The starting design was a 114-residue nanobody set against a largely helical surface of a DUF4269 domain-containing protein from Cytophagales. All structures and binding effects were computed, not measured.

Target: MIDFLNLAYLRNGSAPQQLAFRELVHLRLMERLARWDPLLVGTVPIGIDVSGSDLDVICEVDDFEEFAQVVERFYGQQPAFCLTHKKIRDRWCIVASFQGEHFPVELFGQAVPTQGQYAYRHMLVEHRLLEELGDAFRQQIVALKKAGYKTEPAFAKVLGLEGDPYEILLSLEK

Starting design: QVQLVETGGGLVQPGGSLRLSCTASGFTIIGKLMTWYRQAPGKQRELVAVINPGGNYANYTDSVRGRFTISRDNTKNMVYLQMNSLKPEDTAVYYCNVLFGDSWGQGTQVTVSS

Numbering runs sequentially along each chain rather than by an antibody scheme. In the binder's CDR3, F100 lay against target R128, L129 and E132, and D102 formed a salt bridge with target K174. Binder Y37, L47, V50 and N59 gathered around target E132 and L133, while CDR1 residue L33 touched target L159. In CDR2, N52 hydrogen-bonded to the backbone of target L159, P53 met target L161, and Y57 rested on target V158 while bonding to Q140.

Carrying Y57W/F100I, the binder was predicted to be greatly impaired in binding relative to the start. No reliable pose emerged, so the new contacts were unknown. Tryptophan lacks the hydroxyl that tyrosine could offer target Q140, and isoleucine lacks the flat ring that had lain beside target R128. Either loss may have mattered.

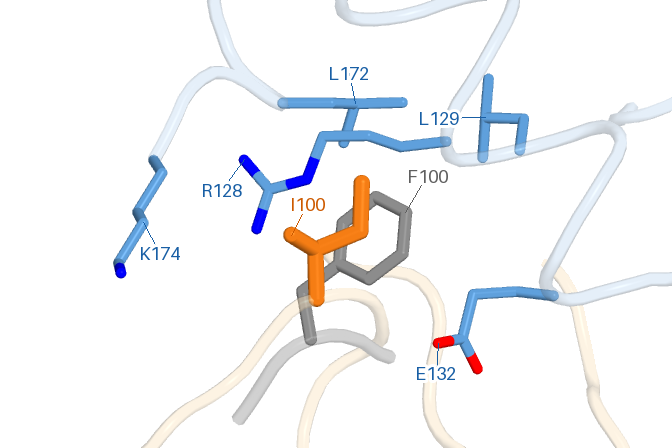
F100I is shown with the old side chain gray, the new one orange, and target residues including R128, L129 and E132 blue. The close-ups each come from a single predicted structure, whose polar contacts are dashed; the description keeps to bonds found in a majority of the models.

The P53A/Y57E variant was expected to lose much of its affinity. In CDR2, A53 gave up proline's contact with target L161, and E57 lay against target G160 instead of Q140 and V158. Placing a carboxylate beside a mostly nonpolar stretch and its backbone carbonyls may have been costly.

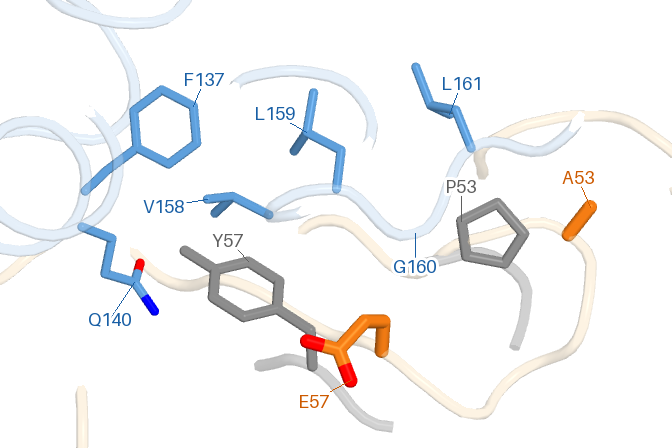
Y57E and P53A are shown with target Q140, V158, G160 and L161.

With P53R/G101S, the binder was predicted to bind far less avidly, and it could not be placed with confidence. A long, charged arginine may have suited target L161 poorly. Binder G101 had made no lasting contact, although serine there could have restricted the CDR3 backbone.

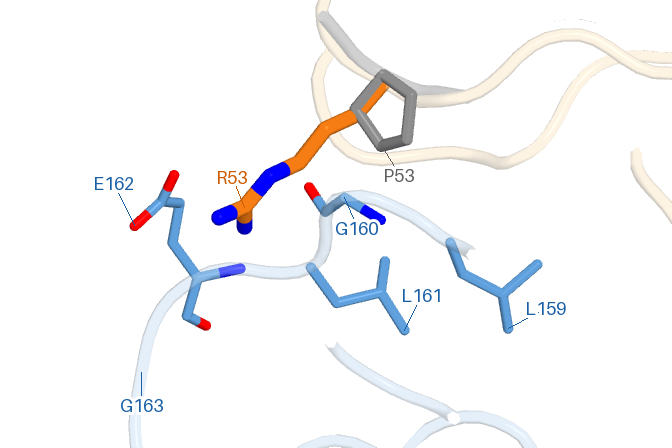
P53R, laid onto the earlier pose, is shown with target L159 through G163.

The modelled interaction of the N52I/Y57M/D102W variant lost strength against the working design, still the starting sequence. In a shifted pose, I52 touched target L133 and L159, M57 touched target F137 and Q140, and W102 leaned on target K174. Two hydrogen bonds and a salt bridge had thus given way to packing, which apparently did not compensate. Framework Y37 also lost target E132.

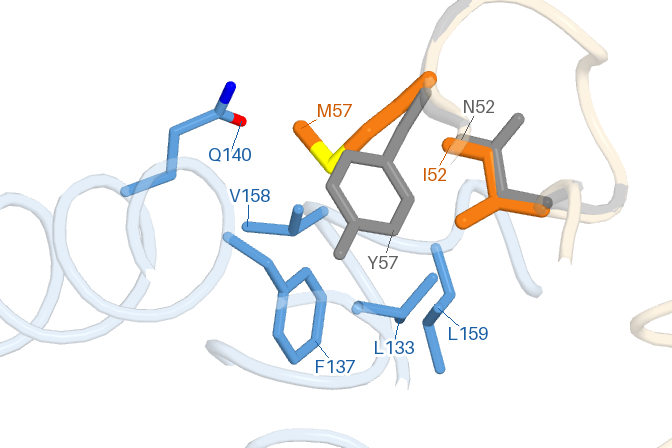
Y57M and N52I are shown with target L133, F137, Q140 and L159, with the old binder laid onto the new pose.

For L33Y/F100L, the computed binding verdict was unfavorable. Y33 reached target L161 and the backbone of E162, while L100 kept phenylalanine's partners and added target L172 and a backbone hydrogen bond to R128. The pose shifted, however, and binder N52 left target L159 for E162. These contacts did not readily explain the decline.

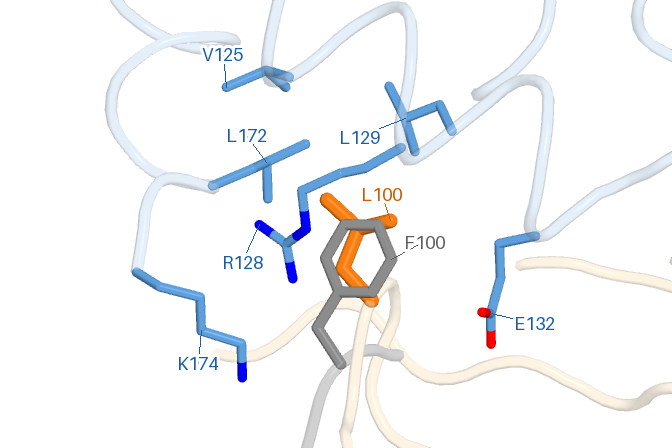
F100L is shown with target R128, L129, E132 and L172.

When Y57P/F100Q was introduced, predicted binding weakened sharply. P57 made no stable contact where tyrosine had engaged target Q140 and V158. Q100 hydrogen-bonded to target R128 but surrendered the ring's packing across R128, L129 and E132. The new bond was probably a poor exchange for two aromatic surfaces.

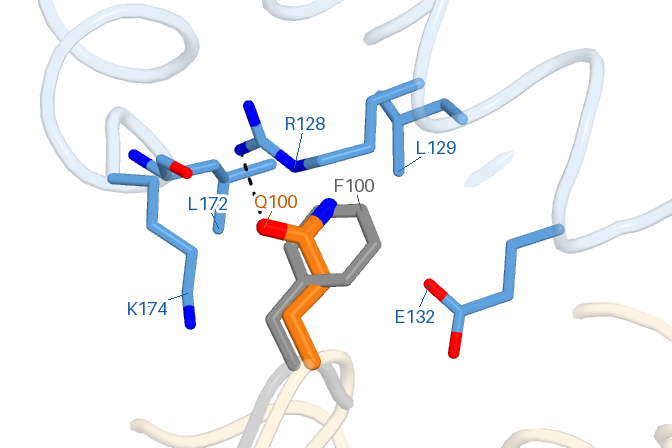
F100Q is shown with target R128, L129 and E132.

Carrying L33I/Y57W/L99F, the binder was severely impaired in computed binding, with no dependable pose. L33 had touched target L159, Y57 had bonded to target Q140, and L99 in CDR3 had only grazed target L129 and E132. With all three CDRs altered, the loss could not be assigned to one substitution.

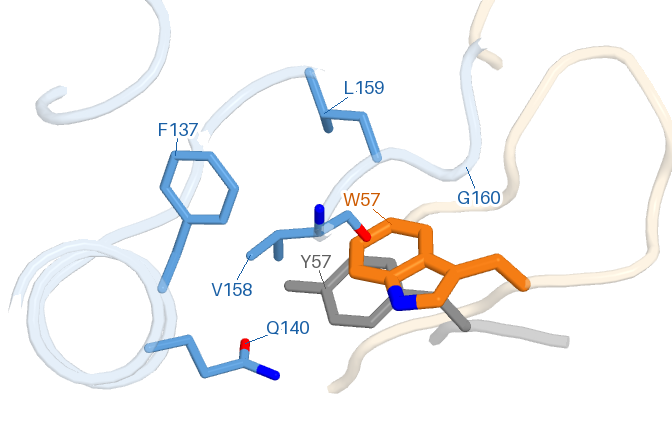
Y57W is shown with target F137, Q140 and V158.

The N52W/F100W variant was predicted to lose a great deal of affinity, and its placement was uncertain. Tryptophan may have been too bulky where binder N52 had closely approached the backbone of target L159, where binder F100 had met the target helix, or at both sites.

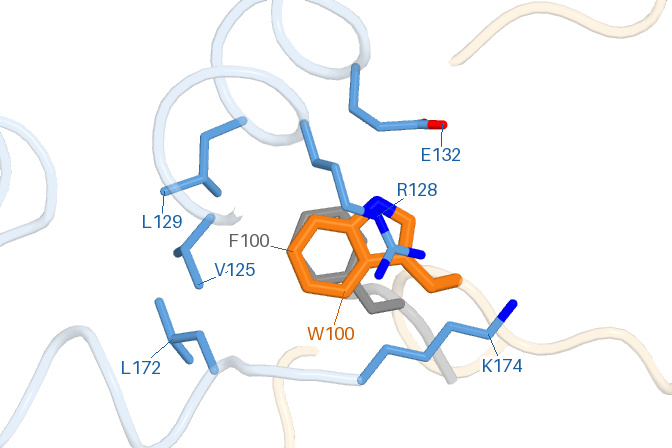
F100W is shown with target V125, R128, L129 and E132.

With Y57F/F100L/D102E, the binder was expected to bind much less avidly. F57, lacking a hydroxyl, lost the bond to target Q140 and lay along V158, L159 and G160. L100 retained phenylalanine's partners, but E102 lost the salt bridge to target K174 despite keeping its charge. Even conservative substitutions can break polar contacts, which may explain the drop.

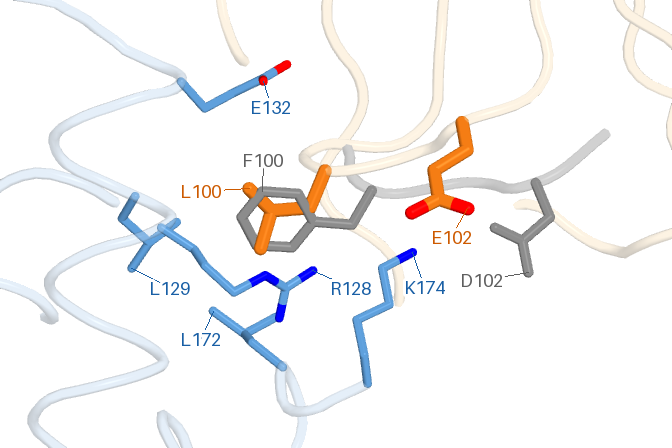
F100L and D102E are shown with target R128, L129, E132 and K174.

The predicted interaction of the F100I/D102E variant lost considerable strength against the working design. No trustworthy pose was available to explain this. Branched isoleucine may have fitted poorly against target R128 and L129, or the longer acid may have missed target K174.

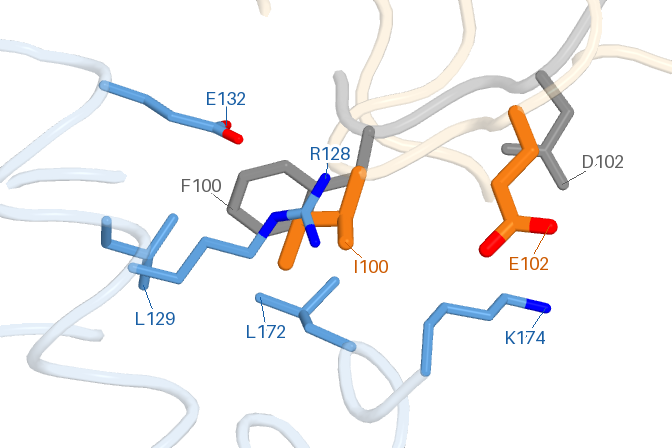
F100I and D102E are shown with target R128, E132 and K174.

For G54S/L99Y/F100Y, the computed verdict was favorable, and this variant became the working design. Where leucine had only brushed the surface, Y99 packed against target L129, E132 and L172. Y100 lay against target R128 and K174, and both tyrosines hydrogen-bonded to target R128 and E132. Tyrosine plausibly suited this mixed patch because its ring covers nonpolar atoms while its hydroxyl pairs with charged groups.

The pose shifted, bringing binder N52 and Y57 onto target G160 and separating binder Y37 from target E132 and binder L33 from target L159. S54 in CDR2, like the glycine before it, made no persistent contact, although an indirect contribution could not be excluded.

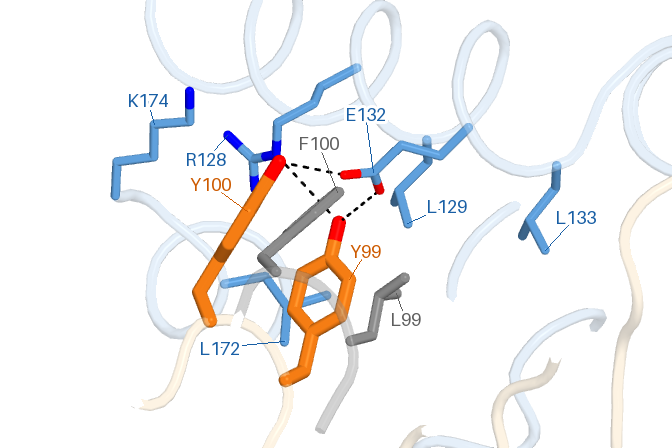
F100Y and L99Y are shown with target R128, L129, E132, L172 and K174.

When N52Q/Y99I was introduced into this new working design, modelled binding weakened greatly and no pose was convincing. The isoleucine side chain could not reproduce tyrosine's hydrogen bonds to target R128 and E132, and glutamine may have been too long to preserve the bond to the backbone of target G160.

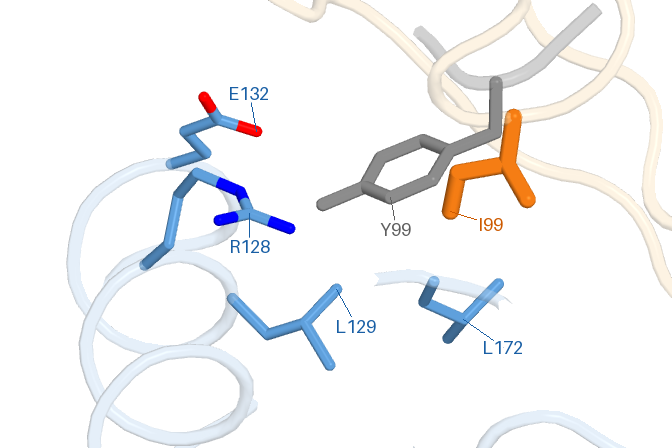
Y99I is shown with target R128, L129, E132 and L172.

Carrying N52S/P53G, the binder was improved in predicted binding, and both substitutions were carried forward. S52 still touched target G160 but lacked asparagine's hydrogen bond. G53 released target L161, which binder L33 now contacted. The contacts alone did not account for the gain, though a smaller, more flexible CDR2 tip may have settled more easily against the target loop.

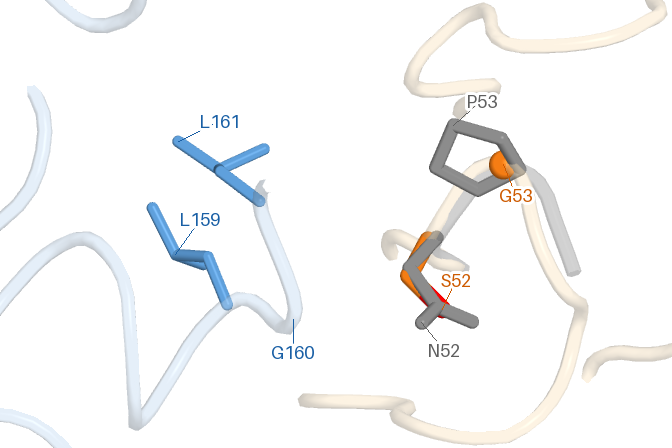
N52S and P53G are shown with target L159, G160 and L161.

The S52N/Y57I variant was predicted to gain further affinity and became the working design. Restored N52, now beside binder G53, regained its bond to the backbone of target G160, and I57 covered target L159 and G160 as tyrosine had. Binder N59 exchanged a bond to target Q140 for one to the V158 backbone and packed against F137. The smaller side chain at position 57 may have permitted this rearrangement, but neither substitution was tested alone.

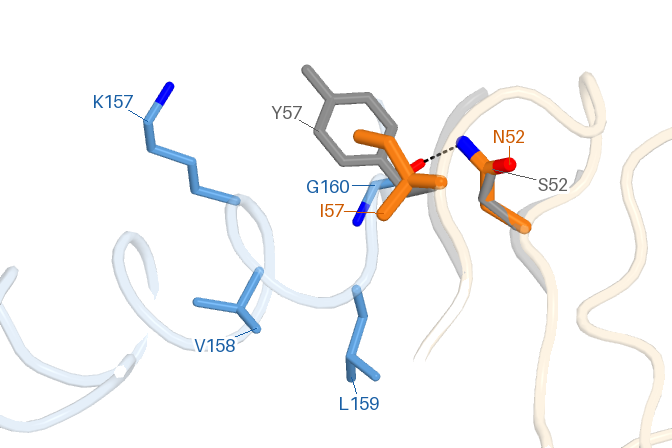
Y57I and S52N are shown with target V158, L159 and G160.

With L33N/Y99Q, the binder was expected to bind far less avidly, and no clear pose was found. L33 had contacted target L161 and L172, while Y99 had covered target L129 and L172 and bonded to E132. Polar amides were probably poor partners for these leucines, and the substitutions were not kept.

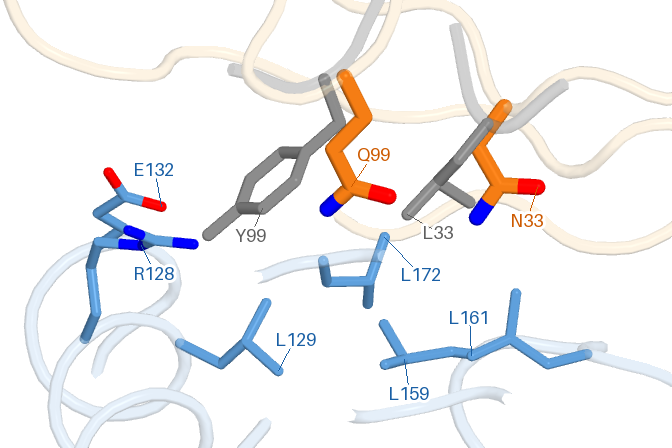
Y99Q and L33N are shown with target L129, E132, L161 and L172.

The best design overall carried P53G/G54S/Y57I/L99Y/F100Y. It was predicted to bind far better than the start, through a confidently modelled interface.

Final design: QVQLVETGGGLVQPGGSLRLSCTASGFTIIGKLMTWYRQAPGKQRELVAVINGSGNIANYTDSVRGRFTISRDNTKNMVYLQMNSLKPEDTAVYYCNVYYGDSWGQGTQVTVSS

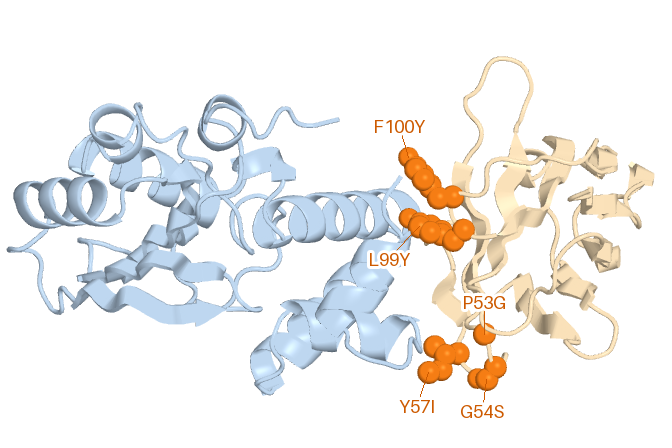
The final complex is shown with the target pale blue, the binder pale orange, and side chains that differ from the start as orange spheres.

Against this target, the predictions favored a binder that engaged two neighboring patches. At the first, formed by target R128, L129, E132, L172 and K174, they favored paired tyrosines at binder positions 99 and 100, with both rings packed and Y99 bonded to target E132. At the second, target L159 through L161, they favored a compact CDR2: a small polar residue at 52, with asparagine able to bond to the backbone, glycine at 53, and isoleucine at 57. Nonpolar binder L33 linked the patches through target L161 and L172. Binder L47, V50 and N59 covered target L133, while framework D62 and R65 met target G134 through A136.

The predictions disfavored variants with aliphatic residues, glutamine or tryptophan at binder position 100, residues larger than asparagine at 52, tryptophan, glutamate or proline at 57, or replacements for L33, Y99 or D102. Because every substitution arrived with others, these preferences were firmer for the combinations than for any single position.